# A nanobody interface with ventricular zone expressed PH domain containing 1

The target sequence, from ventricular zone expressed PH domain containing 1: MHQLFSLVLGQRDLSRAGDLFSLEDVDIEDCLSQALDQIKAISCSADYLTSDNDQAVVEICITRITTAIRETGSIEKHSAALVALWESCLEHKLTPPGESTEDTPHAKIASDITSCILQNYSCPSVMTLAVPVAVRFLQRGNKELSRNMSSYLSLAAMAKADLLSDHAEAVTLSVLGEMFCRAVVLQSFSR

The starting nanobody: QVQLVESGGGMVQPGGSLRLSCAASGFTVRKNWMSWVRRAPGKGPEWVSTISRFIGETYYADSVKGRFTISRDNAKNTLYLQMNSLKPEDTALYYCARSSGGYFDPRNFKHWGQGTQVTVSS

Modelled complex:
């Protein structure tokens, strides 16, 4: 793994996390899966919810990684690690208690990864991994995640309808109680 | 309570400049993805620009790239849009929004302001 990434994640070094943005995307592209695996380990640890430092490090590193994936077009290389981290968020609270206006720490992780997946909605290898997890977010996510998953599943259905056939009942039941999954063209807002 | 209040709109001639402001309360701008969206007469919402949480990576629609600059002042909890070289097609109601995870579809944004009108005409 790139030395600076190893330092920032290995030592939870918030003071160096911003320095990751001075690196070229091509110089870190090969280490993104290893970095995502370390982020999963950090975010699943017992003290993550009470560590503002670790949350900030994780959130900054995810932004760096998803930016690199976008700029190098490398989501297929890292889709397994990306989806594994995304899926791990389902084992944690995604809805804030009471009237809180701040997202939970794991909802922030899930939201940032969701953005990367939506930007690559038509990639078949990513879709194969992401669709089953998206169905779980549709059912168990917060209101924003569920809305985003309806959008993703609609786009996936337009691109490759056979991937949704194994999940039709779950999608139908979710729609009866929440937003309807419909086909929507998202190309006008992609970069 | 979450509130977003846009200001700084007005009338300007083609080639002119405006700076829009969005005062936020009830959440921390630095900790959130923040976006500008515009709605031209008779059209649906169009994403304009986004700034990422914390380190502030910026993203722009092709139609505004090189002319508009998104920024923020974390001490004032305020988002800005500097608009230069304005064209008649930039005429719209401009909104700031608390975005969800950097996904640039305005249908999925969390909270919206009331908007500020920008009119570019001779």
């Amino acid at each position: 793994m790139h030395q600076l990434f190893s330092l920032v994640l290995g030592q939870r070094d918030l003071s160096r996390a911003g320095d990751l943005f001075s690196l070229e995307d091509v110089d870190i592209e090969d280490c993104l899966s290893q970095a995502l695996d370390q982020i999963k380990a950090i975010s699943c640890s017992a003290d993550y919810l009470t560590s503002d430092n670790d949350q900030a490090v994780v959130e900054i590193c995810i932004t760096r990684i998803t930016t690199a994936i976008r700029e190098t077009g490398s989501i297929e290389k890292h889709s397994a690690a990306l989806v594994a981290l995304w899926e791990s968020c389902l084992e944690h609270k995604l809805t804030p208690p009471g009237e809180s206006t701040e997202d939970t720490p794991h909802a922030k992780i899930a939201s940032d990864i969701t953005s990367c997946i939506l930007q690559n909605y038509s990639c078949p290898s990513v879709m194969t991994l992401a669709v089953p997890v998206a169905v779980r977010f549709l059912q168990r996510g917060n209101k924003e995640l569920s809305r985003n998953m309806s959008s993703y599943l609609s786009l996936a259905a337009m691109a490759k309808a056979d991937l949704l056939s194994d999940h039709a009942e779950a999608v139908t039941l979710s729609v009866l109680g929440e937003m309807f999954c419909r086909a929507v063209v998202l190309q006008s807002f992609s970069r | 309570q979450v509130q977003l209040v846009e200001s700084g709109g007005g009338m300007v001639q083609p080639g002119g400049s405006l700076r829009l402001s969005c005062a936020a309360s009830g959440f921390t701008v630095r900790k959130n993805w923040m976006s500008w969206v515009r709605r031209a007469p008779g059209k649906g919402p169009e994403w304009v620009s986004t700034i990422s949480r914390f380190i502030g990576e910026t993203y722009y629609a092709d139609s505004v790239k090189g002319r508009f600059t998104i920024s923020r002042d974390n001490a004032k909890n305020t988002l800005y849009l500097q608009m230069n070289s304005l064209k008649p097609e930039d005429t719209a109601l401009y909104y700031c929004a608390r975005s969800s995870g950097g996904y640039f579809d305005p249908r999925n944004f969390k909270h919206w302001g009331q908007g500020t009108q920008v009119t570019v005409s001779s």

The site was mostly helical, bordered by a loop carrying target Thr101, Glu102 and Asp103. The binder's CDR2 lay against target Phe21 and Ile60, while its Trp33 and Arg53 converged on target Asp112. CDR3 stretched from target Arg70 across Ser115 and Leu118 to Glu144 and Asn148.

Numbering runs sequentially along each chain, without an antibody scheme. All structures, and every gain, loss or lack of change, were computed rather than measured. Each mutant was made from the best design so far, called the parent.

## CDR3 against the helices

Replacing binder glycine 102 with tyrosine left predicted affinity about the same, and the parent was kept. The glycine had only grazed target Ser115 and Gln119, whereas the ring rested against Arg70 and Gln119. The extra contact brought no evident benefit.

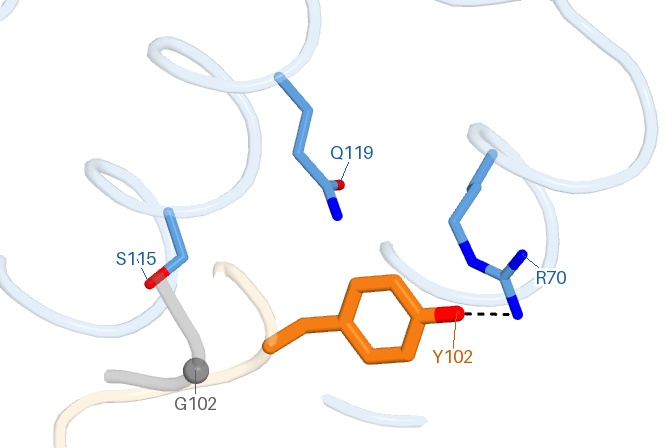
Glycine 102 to tyrosine beside target Arg70, Ser115 and Gln119, with the old residue gray, the new one orange and target residues blue. Throughout, dashed lines are the polar contacts of just the one model drawn; the text follows the consensus of the predictions, so the two can differ.

With asparagine 108 to phenylalanine, the modelled interface improved, and this mutant became the parent. The asparagine had leaned on target Asn148. The phenylalanine kept that contact and reached Leu118 and Ser151, probably burying nonpolar surface that a short amide could not cover.

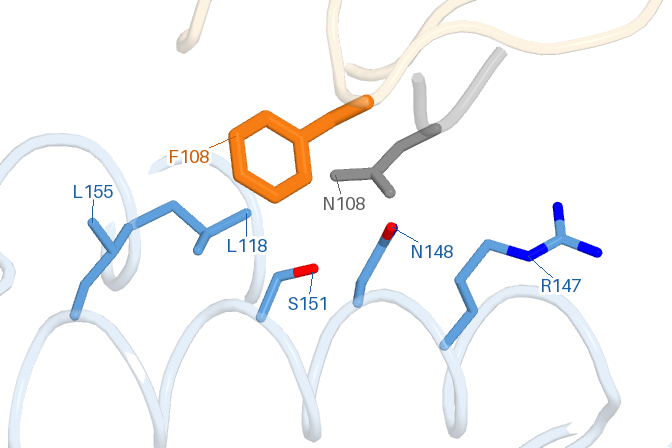
Asparagine 108 to phenylalanine among target Leu118, Asn148, Ser151 and Leu155.

## CDR1, CDR2 and their surroundings

Lysine 31 to aspartate, in CDR1, made no appreciable difference to predicted affinity and was not retained. The lysine had brushed target Glu102 and Lys108, and the aspartate put a negative charge near Glu102. Solvent may have screened the repulsion at such a lightly engaged position.

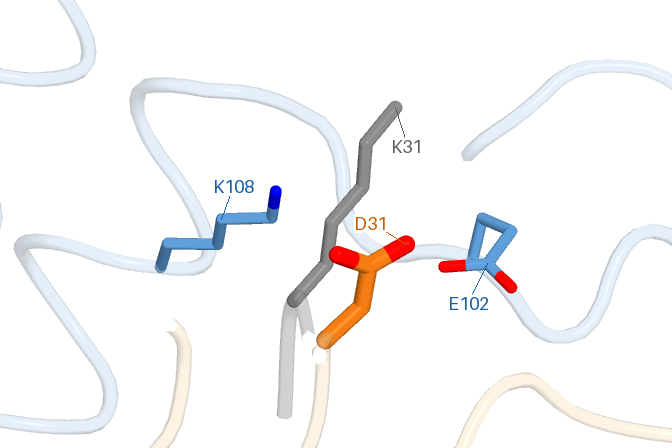
Lysine 31 to aspartate near target Glu102 and Lys108.

The next mutant combined arginine 53 to lysine and isoleucine 55 to tryptophan in CDR2 with phenylalanine 104 to aspartate in CDR3. It was a far poorer predicted binder. In the parent, Arg53 formed a salt bridge with target Asp112 and lay along Glu59 and Lys108. Binder Ile55 sat against target Phe21 and Ile60, and binder Phe104 against target Arg70. The mutant could not be placed reliably, so lost hydrogen bonding, crowding and lost aromatic packing all remained possible causes.

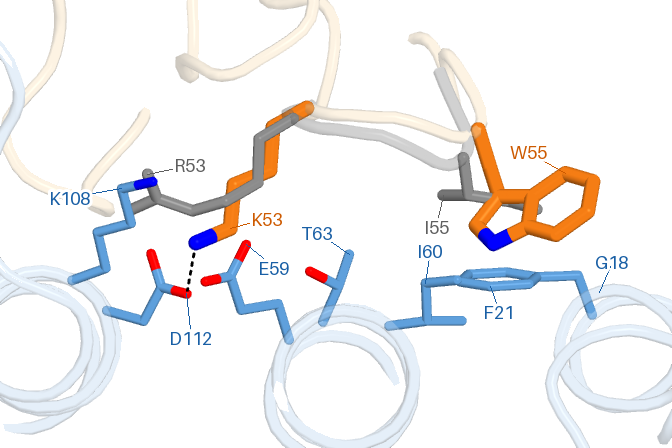
Isoleucine 55 to tryptophan and arginine 53 to lysine, with target Phe21, Glu59, Ile60, Lys108 and Asp112.

When glycine 26 to aspartate and lysine 31 to valine in CDR1 accompanied isoleucine 55 to threonine, predicted affinity decreased sharply. No dependable binding geometry emerged. The parent's Gly26 had made a backbone hydrogen bond to target Thr101, which aspartate might have disturbed, and threonine offered less nonpolar surface to target Phe21 and Ile60. The three effects could not be separated.

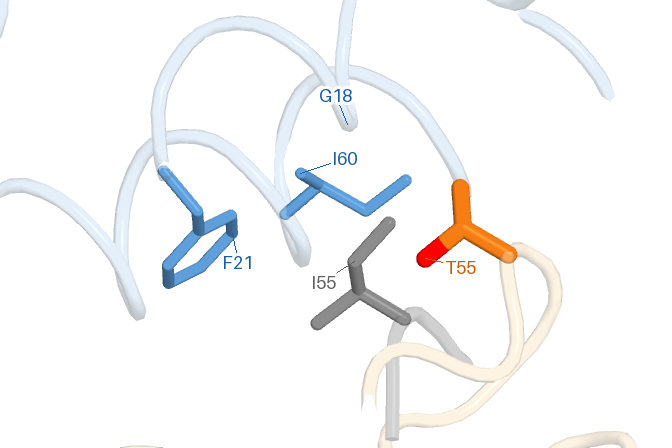
Isoleucine 55 to threonine beside target Gly18, Phe21 and Ile60.

## The base of CDR3

Lysine 110 to serine gave a better predicted binder and was carried forward. The lysine had formed a salt bridge with target Glu144, which the serine simply rested against. Elsewhere, the backbones of binder Gly101 and Gly102 gained hydrogen bonds to target Asp112 and Arg70, respectively. The smaller side chain may have let CDR3 settle in a way that outweighed the lost ion pair.

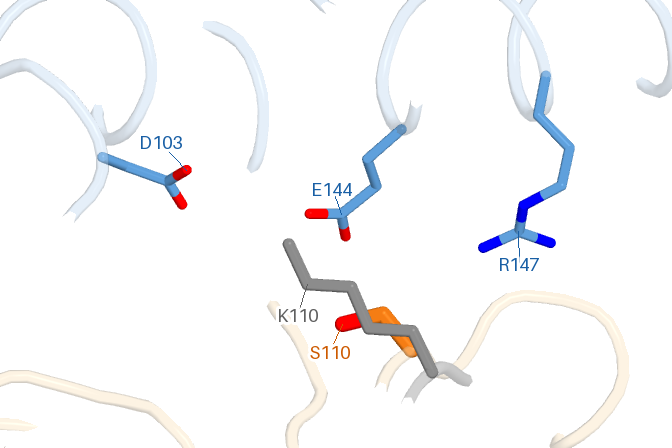
Lysine 110 to serine near target Asp103, Glu144 and Arg147.

## The patch at target Phe21 and Ile60

For isoleucine 55 to lysine, the modelled interface deteriorated severely. The isoleucine had covered target Phe21 and Ile60, while the mutant had no trustworthy placement from which to read contacts. The likely cost was bringing a charged amine onto a hydrophobic patch.

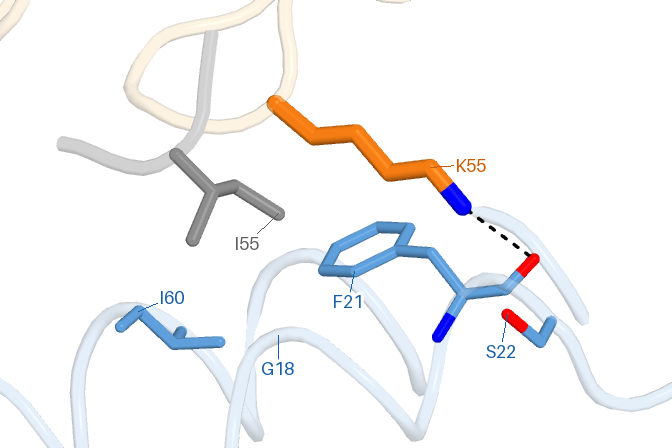
Isoleucine 55 to lysine with target Gly18, Phe21, Ser22 and Ile60.

## Around target Ser111 and Asp112

In CDR3, glycine 101 to arginine greatly decreased predicted affinity. The glycine backbone had approached closely enough to hydrogen-bond with target Asp112. Arginine might seem a natural partner for that acid, but there was probably too little room, although the modelled complex was too uncertain to show this.

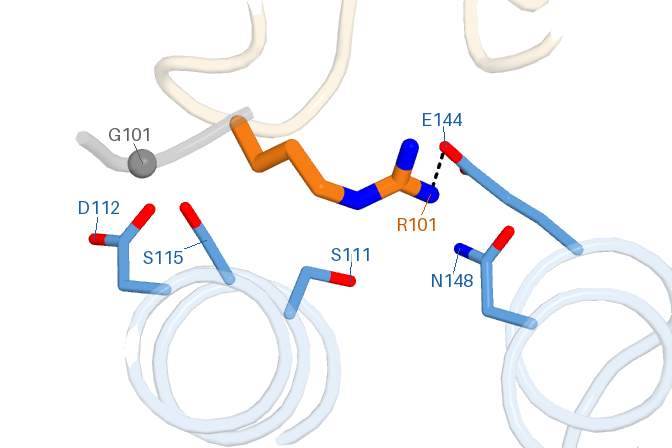
Glycine 101 to arginine among target Ser111, Asp112, Ser115, Glu144 and Asn148.

Glycine 101 to alanine, phenylalanine 104 to isoleucine and phenylalanine 109 to valine were then made together in CDR3. Predicted affinity increased, and all three entered the parent. Ala101 traded the backbone bond to target Asp112 for packing against Ser111. Ile104 gave up the contact with target Arg70 and only skimmed Gln119, and Val109 lost a backbone bond to target Arg147 without finding a steady partner.

Meanwhile, binder Ser100 gained hydrogen bonds to target Asp103 and Glu144. Binder Arg53 gained one to the backbone of target Lys108, and binder Phe54 left target Ile60. This mutant alone could not show which replacement mattered.

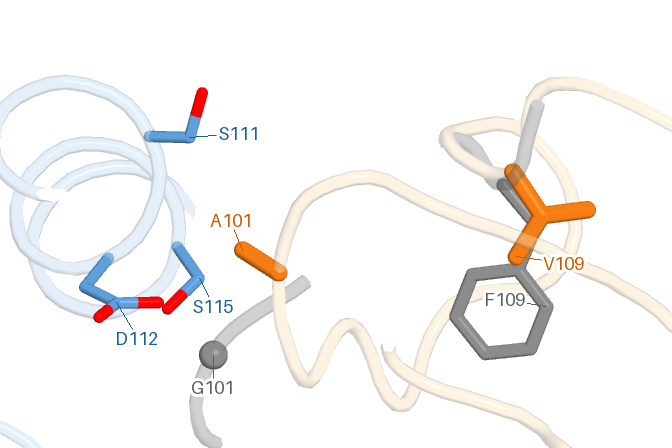
Glycine 101 to alanine and phenylalanine 109 to valine, with target Ser111, Asp112 and Ser115.

Alanine 101 to glycine, on its own, produced a far poorer predicted binder. Packing against target Ser111 gave way to glancing contacts with Ser111, Asp112 and Ser115. Binder Ser100 lost bonds to target Asp103 and Glu144 and turned to Asn148, which in turn lost its bond to binder Tyr103. In this parent the methyl group mattered, plausibly because it filled a small space and steadied the loop.

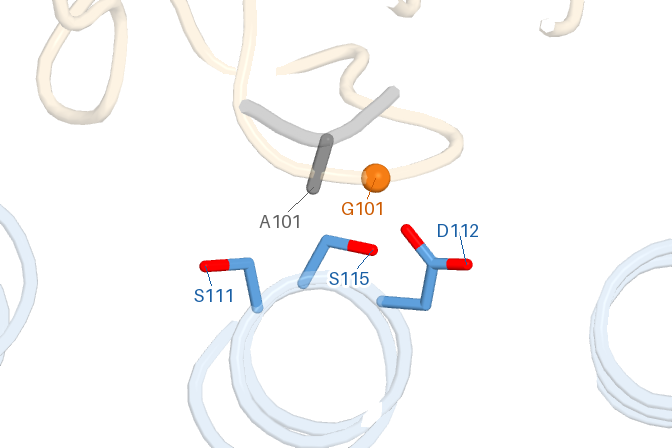
Alanine 101 to glycine beside target Ser111, Asp112 and Ser115.

With arginine 53 to serine, alanine 101 to glycine and isoleucine 104 to phenylalanine, the modelled interface deteriorated. Binder Arg53 had formed salt bridges with target Glu59 and Asp112, whereas serine only hydrogen-bonded to Glu59. Binder Gly101 made faint contact, and Phe104 found no lasting partner.

The nanobody shifted, breaking the bond from its Trp33 to target Asp112, while its Thr28, Arg30 and Lys31 picked up polar contacts with target Glu102, Asp52 and Lys108. These may explain why the loss was smaller than with the glycine replacement alone.

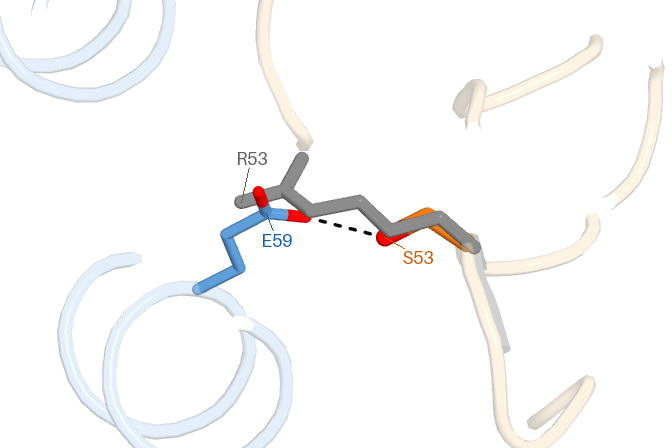
Arginine 53 to serine near target Glu59, with the old binder laid onto the new pose.

Combining arginine 53 to serine and alanine 101 to glycine with tyrosine 103 to phenylalanine decreased predicted affinity steeply. Binder Tyr103 had lain on target Ser115 and Leu118 and hydrogen-bonded to Asn148. In the repositioned nanobody, the phenylalanine merely grazed target Thr67. Binder Gly101 bonded to target Asp112 through its backbone, but that acid lost its links to binder positions 53 and 33. The missing hydroxyl could not be assigned its own share of the loss.

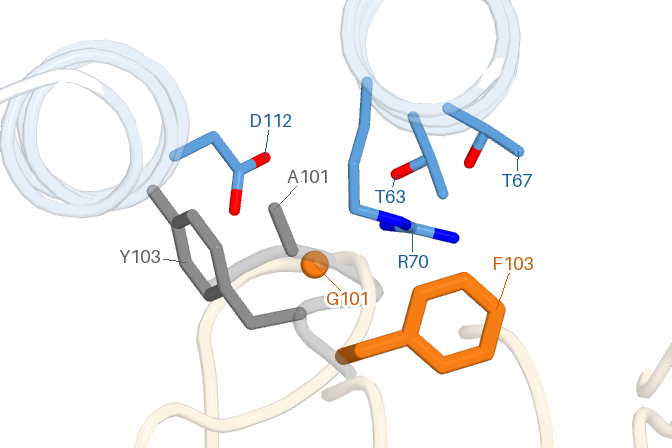
Tyrosine 103 to phenylalanine and alanine 101 to glycine near target Thr63, Thr67, Arg70 and Asp112, with the old binder laid onto the new pose.

## The flanks of CDR3

The mutant carrying arginine 107 to leucine was a poorer predicted binder. The arginine had no persistent target contact, and the leucine only brushed target Arg147 and Ser151. Binder Val109 gained a backbone bond to target Arg147, while binder Arg53 lost its bond to the backbone of target Lys108. These contacts did not readily explain the result.

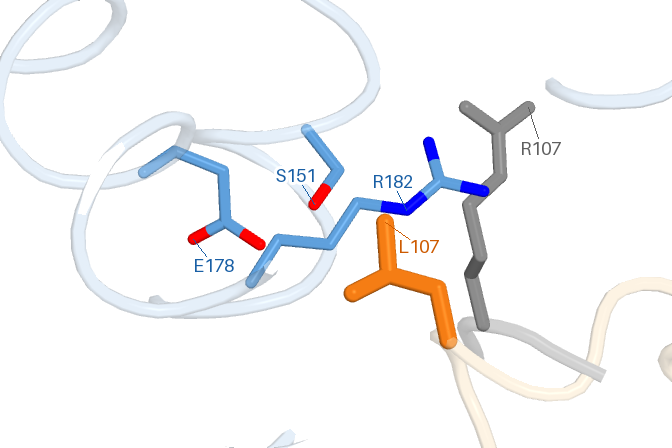
Arginine 107 to leucine with target Ser151, Glu178 and Arg182.

Arginine 53 to serine and alanine 101 to glycine were also joined by valine 109 to phenylalanine, and the modelled interface deteriorated greatly. Binder Ser53 scarcely reached target Glu59, and binder Phe109 scarcely reached target Arg147. Binder Gly101 exchanged packing on target Ser111 for a backbone bond to Ser115. Bonds from binder Tyr59 to target Thr67, and from binder Ser100 to target Asp103 and Glu144, were lost. Restoring the ring evidently did not compensate for the accompanying replacements.

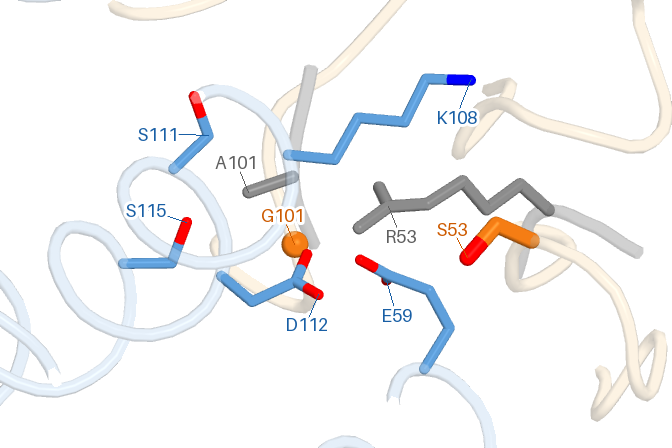
Arginine 53 to serine and alanine 101 to glycine among target Glu59, Lys108, Ser111, Asp112 and Ser115.

After serine 100 to arginine, predicted affinity decreased by a wide margin. The serine had hydrogen-bonded to both target Asp103 and Glu144. Arginine formed a salt bridge with the first but only leaned on the second, the nanobody moved, and its Tyr103 lost the bond to target Asn148. The long side chain probably displaced the loop despite its complementary charge.

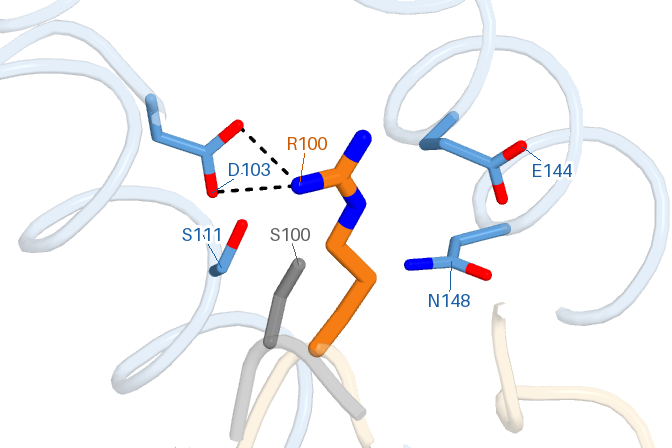
Serine 100 to arginine near target Asp103, Ser111, Glu144 and Asn148.

## The whole interface

The best design was a far better predicted binder than the start. It carried glycine 101 to alanine, phenylalanine 104 to isoleucine, asparagine 108 to phenylalanine, phenylalanine 109 to valine and lysine 110 to serine.

Its sequence: QVQLVESGGGMVQPGGSLRLSCAASGFTVRKNWMSWVRRAPGKGPEWVSTISRFIGETYYADSVKGRFTISRDNAKNTLYLQMNSLKPEDTALYYCARSSAGYIDPRFVSHWGQGTQVTVSS

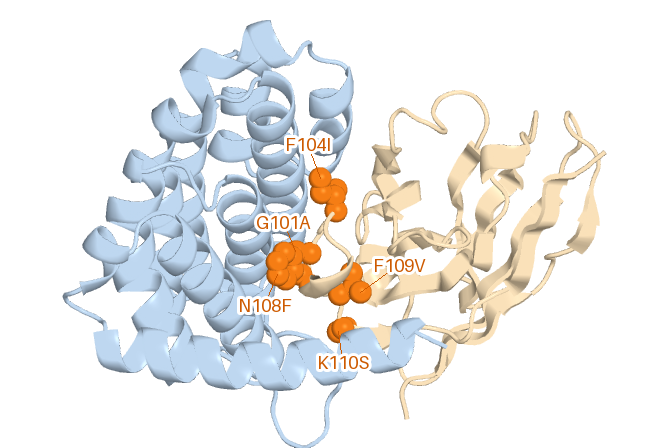
The final complex, with the target pale blue, the binder pale orange and side chains that differ from the start as orange spheres.

The predictions favored a CDR3 with small residues where it approached closely: Ser100 bonding to target Asp103 and Glu144, and Ala101 against target Ser111. Serine was also preferred to lysine at binder position 110. Aromatic bulk suited position 108, where phenylalanine covered target Leu118, Asn148, Ser151 and Leu155, and hydrophobic Ile55 suited the patch at target Ile60.

Binder Trp33 and Arg53 held target Asp112, and binder Tyr103 linked target Leu118 and Asn148. They looked worth keeping, although none was replaced alone. The separate value of binder Ile104 and Val109 remained unknown.

The predictions argued against lysine at binder position 55, arginine at 100 or 101, leucine at 107, and a return to glycine at 101. Even beside the target's acidic residues, they favored a close fit over an added positive charge.